# Side-chain substitutions in a minibinder against endoribonuclease YbeY

This site on YbeY from Desulfobacteria poses a problem of mixed chemistry. Nonpolar side chains on its strands and an adjoining helix lie among acidic and basic ones, so a binder must cover oily surface without leaving nearby charges unpartnered.

Target sequence: MEIQIKSVRRIQGLKKELIARMMEKALKDLGCDDSELSILITGDKEIHELNMGYLKRDKPTNVLAFPMNEEGYDVNTLMLGDIVISAETAKREALEMGITLRHRACELLVHGLLHLMGYDHEISEKEEKRMQREEKRLLAVIMED

The starting binder, of 63 residues, met the site mainly through its first two helices: SLAELFRLIMQAEDNKAYIEFLLRMFFREARREGKDRERLAEELLREATPEQAEIIRRWVRDN

Predicted complex (target, then binder):
């Protein structure tokens, strides 16, 4: 299991080591003990550039997921893909929701992870509810002390 | 696309963490398309600022 975390800058209340431990718990719970995951903690500028410039989406976003879409060309690596969050957006949302930055960041990371695992809340109302249940379950797993 | 990731890298100024993340995506895409890693590294270095070039050279050496 390998989780690479990069942060554009130091974020008070959101340490990379804590994120790594929480996401290790999530991958283990999902049976992804041999998987790789890449996480970028950045700001609104960088996430907007990625969303507009690479994904061609002109929508507000708080989390992006870049799944490994190519099958069969690298069978020796279980790379799930990349998750990008905006710490600036996560902080604003946490304040609005009355929760900690850590809690909101975990919510966004779980959301991104489930997208890498093939969940898609935009397909149907049934799939949306399935993803929401799994998000709630997995969040409880990683937030446990 | 590789062209879009190339442009994003050149726009990232000296933001090391962001550049390293983009390089990971860039060379993963390059491998998927069967592109020559060394040739693409040379293309990046040709357009890079001195600060970006240091980050790129180190990343390519270590990854």
């Amino acid at each position: 299991m390998e989780i690479q975390i990069k942060s554009v800058r130091r974020i008070q209340g959101l340490k990379k080591e804590l994120i790594a431990r929480m996401m290790e718990k999530a991958l283990k719970d999902l049976g992804c003990d041999d998987s790789e995951l890449s996480i970028l903690i950045t700001g609104d500028k960088e996430i907007h550039e990625l969303n507009m410039g690479y994904l061609k989406r002109d929508k507000p976003t708080n989390v992006l997921a870049f799944p490994m879409n190519e099958e069969g060309y690298d069978v020796n690596t279980l790379m799930l893909g990349d998750i990008v969050i905006s710490a600036e957006t996560a902080k604003r949302e946490a304040l609005e929701m009355g929760i900690t930055l850590r809690h909101r960041a975990c919510e966004l990371l779980v959301h991104g992870l489930l997208h890498l695992m093939g969940y898609d809340h935009e397909i149907s109302e049934k799939e949306e509810k399935r993803m929401q249940r799994e998000e709630k379950r997995l969040l409880a797993v990683i937030m446990e002390d | 696309s590789l062209a879009e990731l190339f442009r994003l890298i050149m726009q990232a100024e000296d933001n090391k963490a962001y550049i390293e993340f983009l390089l990971r995506m860039f060379f993963r895409e390059a491998r998927r398309e069967g592109k020559d890693r060394e040739r693409l590294a040379e293309e990046l270095l040709r357009e890079a600022t001195p600060e970006q070039a240091e980050i790129i050279r180190r990343w390519v050496r270590d990854n």

All structures were computed, and every statement about binding rests on prediction rather than measurement. Each round modified the incumbent, the best design so far, and was compared with it.

## The second helix against the strands and helical face

Round 1 changed R to K at position 24, in the binder's second helix, where arginine hydrogen-bonded to target Q4 and rested on S38. The predicted verdict was stabilizing, and the variant became the incumbent. Lysine hydrogen-bonded to target S38 and formed a salt bridge with D82, suggesting that its compact charged tip suited the space between them.

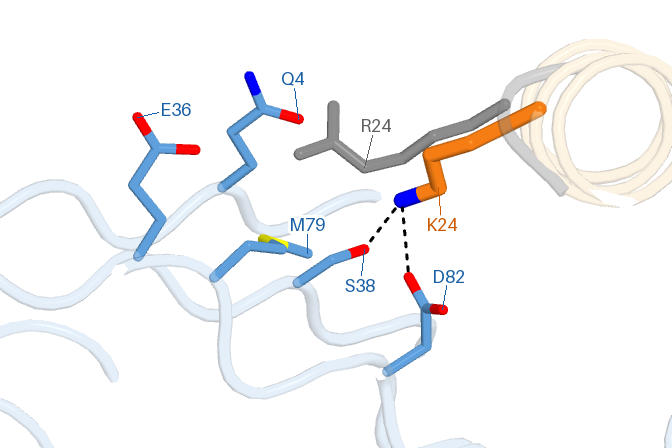
R to K at position 24 near target Q4, S38 and D82, with the old side chain gray, the new one orange and target residues blue. These views use one predicted model apiece and draw its polar contacts as dashes; the description keeps to bonds found in a majority of the models.

Round 2 changed Y to L at position 18, where tyrosine lay against target E46 and L50 and hydrogen-bonded to E49. With this substitution applied, predicted binding was reduced, and tyrosine stayed. Leucine kept only the E46 contact, probably lacking the reach and breadth of a ring.

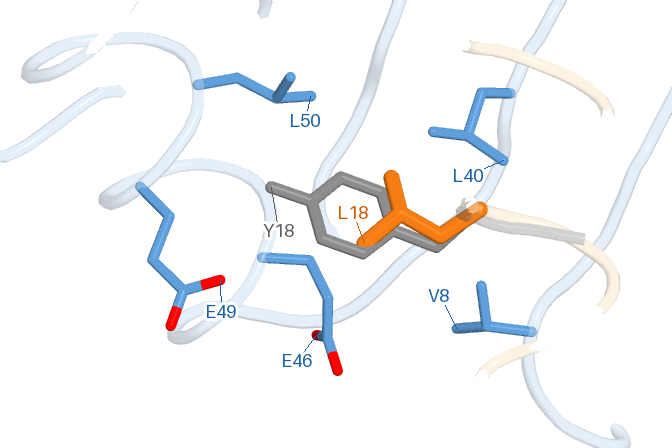
Y to L at position 18, with target E46, E49 and L50.

Round 3 combined A to G at position 17, R to K at 31 and E to D at 33. Alanine had touched target V8, arginine had engaged Y73 and D74, and glutamate had no lasting partner. Predicted binding moved downward, and the set was discarded. Glycine only grazed target K6 and L40, while neither K31 nor D33 held a contact. Lost packing and glycine's poor helix propensity may have contributed, but no substitution was isolated.

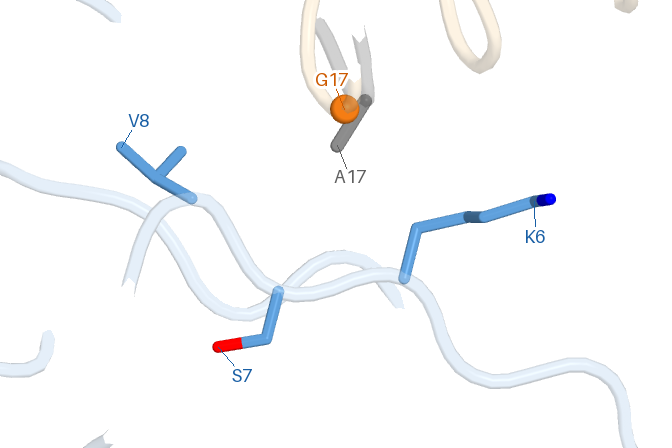
A to G at position 17, with target K6, S7 and V8.

Round 4 changed E to D at position 20, K to R at 24 and M to Q at 25. The original residues had, respectively, paired with target K6, linked S38 and D82, and covered Y54 and F66. Binding was expected to be on par with the incumbent's, which was retained. D20 and R24 preserved the salt bridges, so the D82 pairing was not unique to lysine. Q25 traded target Y54 for a hydrogen bond to D82, perhaps an even exchange.

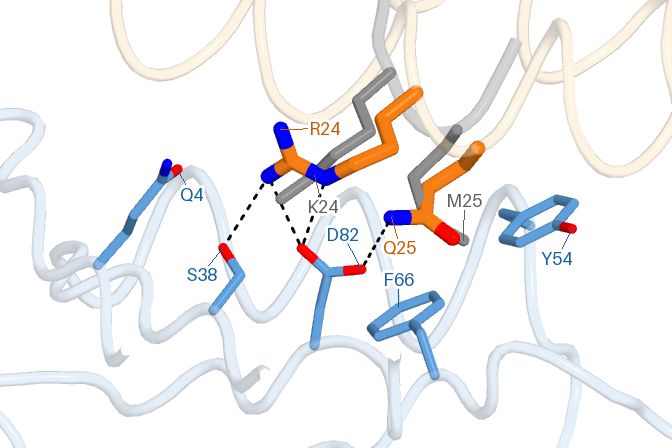
K to R at position 24 and M to Q at 25, with target S38, Y54, F66 and D82.

## The first helix

Round 5 changed E to P at position 4, where glutamate formed a salt bridge with target K56. The variant was predicted to be neutral for binding and was not adopted. Proline settled against target Y54 instead. That packing may have offset the lost charge pair, and proline is often tolerated near the start of a helix.

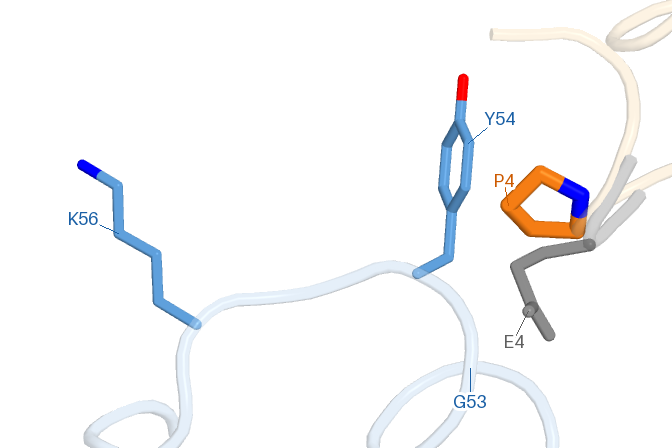
E to P at position 4, with target G53, Y54 and K56.

## Along the second helix

Round 6 changed A to V at position 17, Y to L at 18 and M to L at 25. Alanine had met target V8, tyrosine E46, E49 and L50, and methionine Y54 and F66. With these applied, predicted binding was enhanced, and all three entered the incumbent. V17 covered target S7 as well as V8, L18 only brushed V8 and E46, and L25 retained F66. Binder R32 also gained a hydrogen bond to the target's P67 backbone. Since leucine at 18 had been unfavorable alone, the gain plausibly arose at 17 or 25, or from the combination.

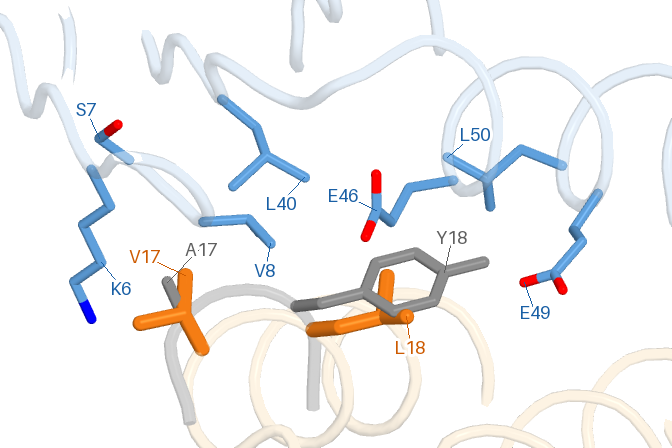
A to V at position 17 and Y to L at 18, with target S7, V8, E46, E49 and L50.

Round 7 changed R to F at position 32, where arginine hydrogen-bonded to the backbone of target P67 and M68. Predicted binding moved in neither direction, and arginine stayed. F32 leaned on target Y73 and made a backbone hydrogen bond with it, apparently an adequate alternative.

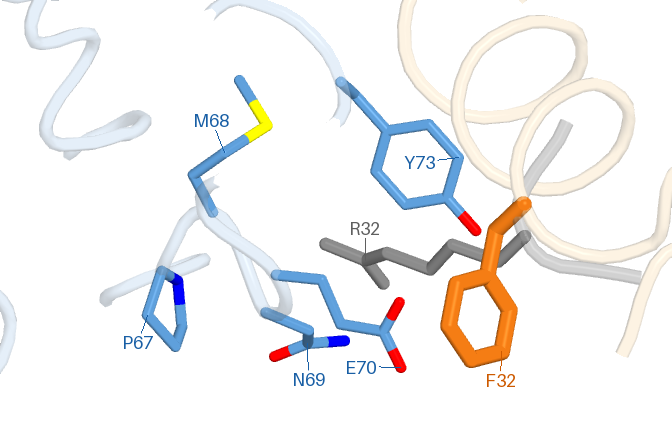
R to F at position 32, with target P67, M68 and Y73.

Round 8 changed E to N at position 4, R to K at 28 and R to S at 32. E4 had paired with target K56, R28 had contacted M68 and paired with D82, and R32 had bound the P67 and M68 backbone. Binding was expected to be weaker than the incumbent's, so none was kept. N4 hydrogen-bonded to the backbone of target G53 and K28 to that of P67, while S32 had no stable partner. The lost salt bridges were a possible cause, although the individual effects were not separated.

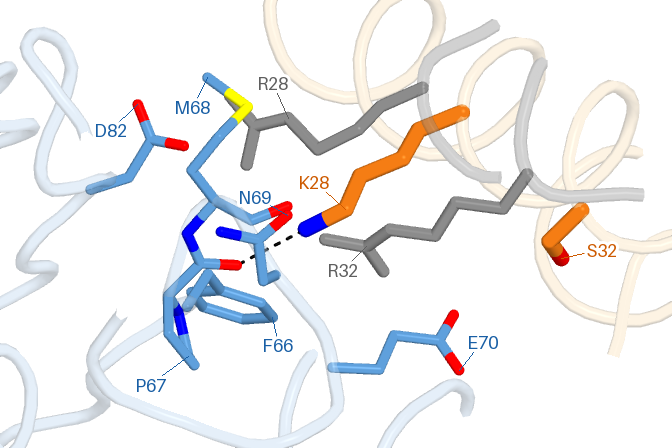
R to K at position 28 and R to S at 32, with target P67, M68 and D82.

Round 9 changed V to T at position 17, K to R at 24 and L to M at 25. These positions had contacted target S7 and V8, S38 and D82, and F66, respectively. The predicted verdict was strongly destabilizing, and the incumbent stood. T17 lost target S7, R24 lost its S38 hydrogen bond, and M25 kept F66. Placing a hydroxyl beside nonpolar V8 may have been costly, but the other substitutions also undid parts of earlier gains.

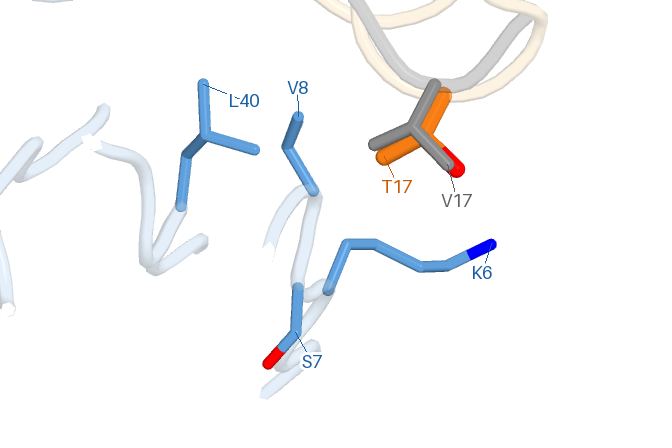
V to T at position 17, with target K6, S7, V8 and L40.

Round 10 changed K to Q at position 24, where lysine linked target S38 and D82. With glutamine in place, predicted binding was greatly reduced, and lysine was retained. Q24 hydrogen-bonded to both partners but could not form a salt bridge, and binder F21 lost contact with target F66. Positive charge beside D82 therefore seemed to matter beyond hydrogen bonding.

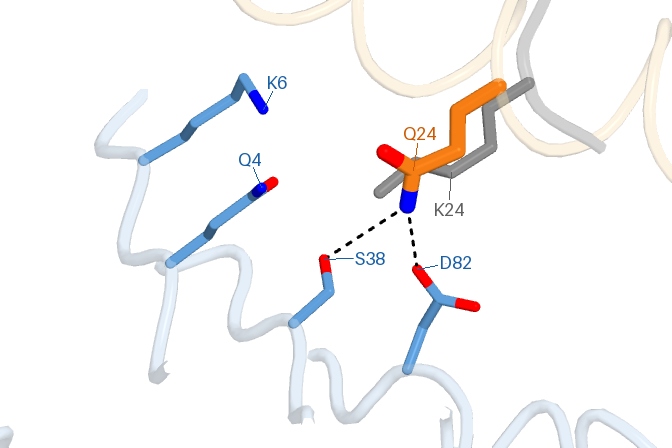
K to Q at position 24, with target S38 and D82.

Round 11 changed L to V at position 25, where leucine packed against target F66. Predicted binding turned sharply downward, and the variant was dropped. Valine made only glancing contact with target F66 and D82. It was probably too short, since leucine, methionine and glutamine had all reached the ring.

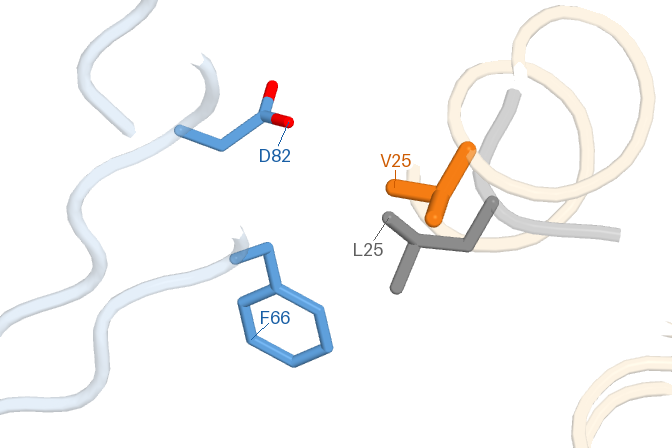
L to V at position 25, with target F66 and D82.

## Both helices together

Round 12 changed L to V at position 8, L to E at 22 and R to Y at 32. L8 had touched target E49, L22 had skimmed L50, and R32 had bound the P67 and M68 backbone. Binding was expected to fall below the incumbent's, and the set was rejected. Binder V8 shifted to target G53 and Y54, E22 met L50 and Y54, and Y32 had no persistent contact. A carboxylate against nonpolar surface was one plausible cost, though it was not tested alone.

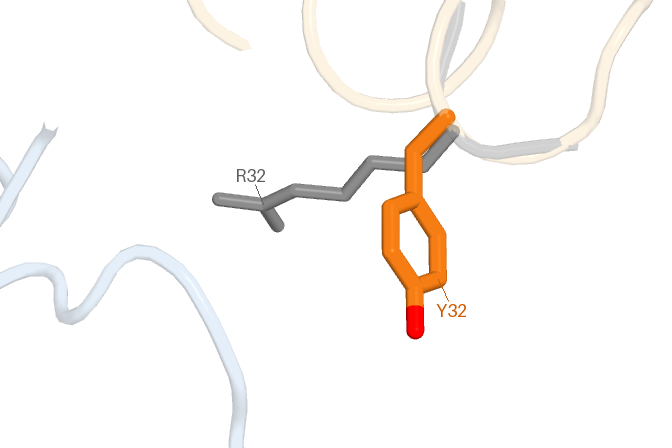
R to Y at position 32, with the old binder laid onto the new pose and no target residue close enough to be drawn.

Round 13 changed E to M at position 4, L to F at 5 and F to L at 21. E4 had paired with target K56, L5 had touched Y54, and F21 had spanned L40, L50, F66, D82 and V84. The variant was predicted to be strongly destabilizing and was set aside. M4 and F5 both lay on target Y54, while L21 retained only L40 and D82. Underfilling this central, mostly hydrophobic patch was a likely contributor, although the accompanying substitutions prevented firm attribution.

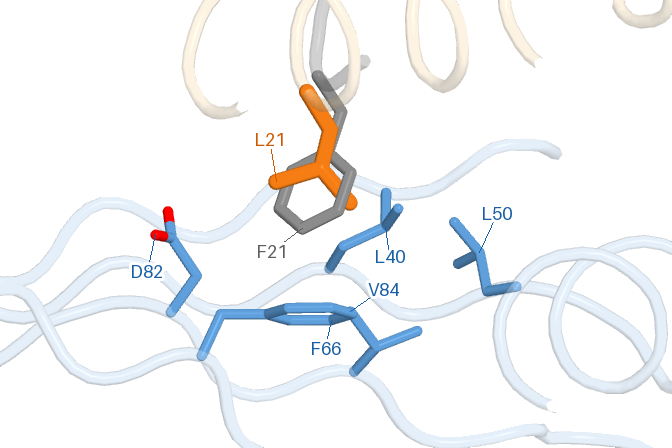
F to L at position 21, with target L40, L50, F66, D82 and V84.

## The start and middle of the second helix

Round 14 changed L to V at position 18, where leucine lightly touched target V8 and E46. With valine there, predicted binding was reduced, so leucine remained. V18 packed against target E46 and E49, while binder L8 lost E49 and R32 lost its P67 hydrogen bond. These mixed changes did not clearly explain the decline.

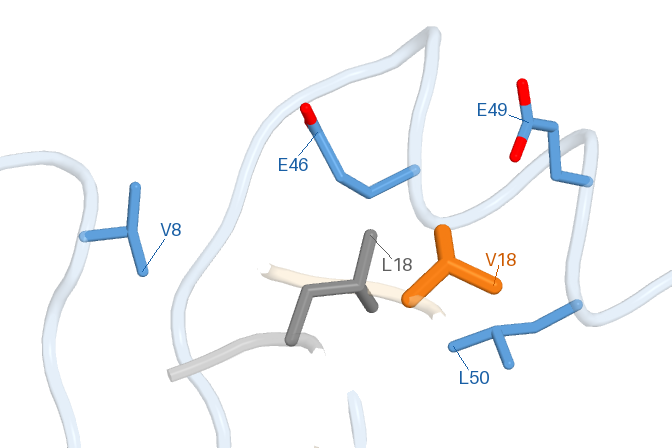
L to V at position 18, with target V8, E46, E49 and L50.

Round 15 changed V to M at position 17, where valine sat against target S7 and V8. The predicted direction was steeply downward, and valine was kept. Methionine touched the same residues, so the contacts alone did not account for the loss. A long, flexible chain may have fitted this spot less well than a compact one.

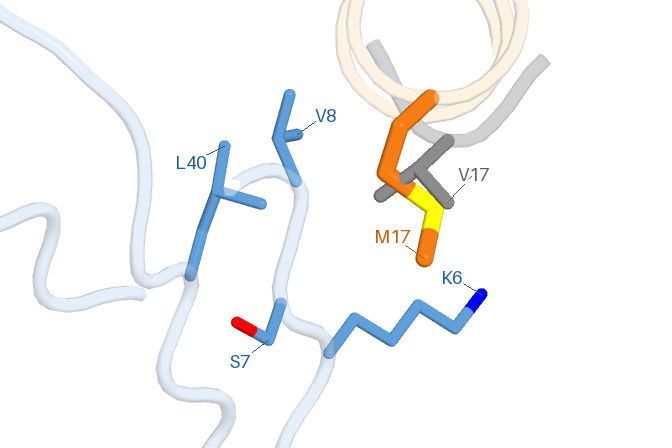
V to M at position 17, with target K6, S7, V8 and L40.

Round 16 changed L to F at position 18, again replacing the leucine that lay loosely by target V8 and E46. Binding was expected to be stronger than the incumbent's, and the variant took its place. F18 packed against target E46 and L50, and binder N15, in the loop before the helix, regained a hydrogen bond to E46. Together with tyrosine's earlier advantage over leucine, this suggested a preference for an aromatic ring.

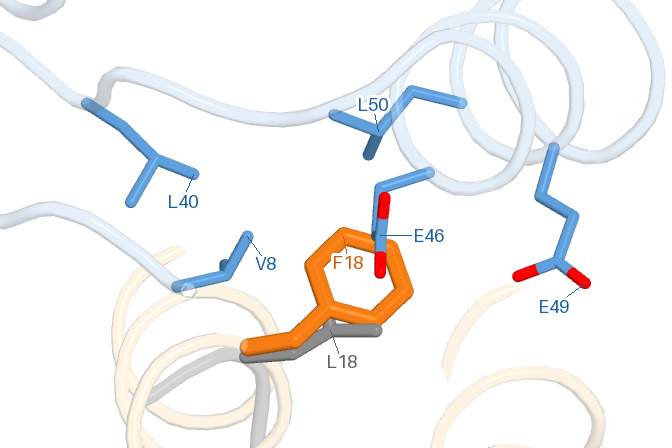
L to F at position 18, with target V8, E46 and L50.

Round 17 changed F to W at position 21, where phenylalanine covered target L40, L50, F66, D82 and V84. The predicted verdict was strongly destabilizing, and phenylalanine stayed. Tryptophan touched the same residues, but binder V17 lost target S7 and binder E20 lost its salt bridge to K6. The larger ring may have nudged the helix away from that strand.

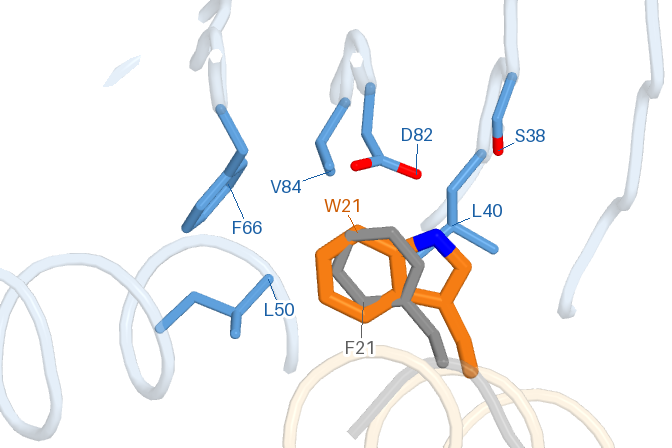
F to W at position 21, with target L40, L50, F66, D82 and V84.

## The assembled interface

The best design came from round 16 and carried A to V at position 17, Y to F at 18, R to K at 24 and M to L at 25. Its interface was confidently modelled, and its predicted binding was far better than that of the starting design.

Final sequence: SLAELFRLIMQAEDNKVFIEFLLKLFFREARREGKDRERLAEELLREATPEQAEIIRRWVRDN

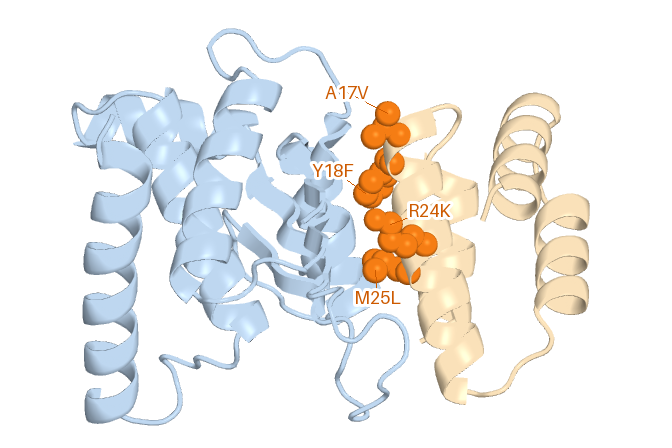
The whole final complex, with the target pale blue, the binder pale orange and side chains that differ from the start as orange spheres.

The predictions favored a closely sized hydrophobic face on the binder's second helix. This comprised compact valine at 17 against target S7 and V8, an aromatic ring at 18 against E46 and L50, phenylalanine at 21 over the patch around L40, F66 and V84, and a side chain at 25 long enough to reach F66, such as leucine. Beside that face, they favored positive charge at 24, preferably lysine, next to target S38 and D82. Binder R28 and E20 supplied further salt bridges to target D82 and K6, although neither was varied alone. Positions 4 and 32 each tolerated a very different side chain.

The substitutions to avoid, on these predictions, were methionine at 17, leucine or valine in place of a ring at 18, tryptophan at 21, neutral glutamine at 24 and valine at 25. Glycine or threonine at 17, leucine at 21 and glutamate at 22 were also suspect, but appeared only in combinations.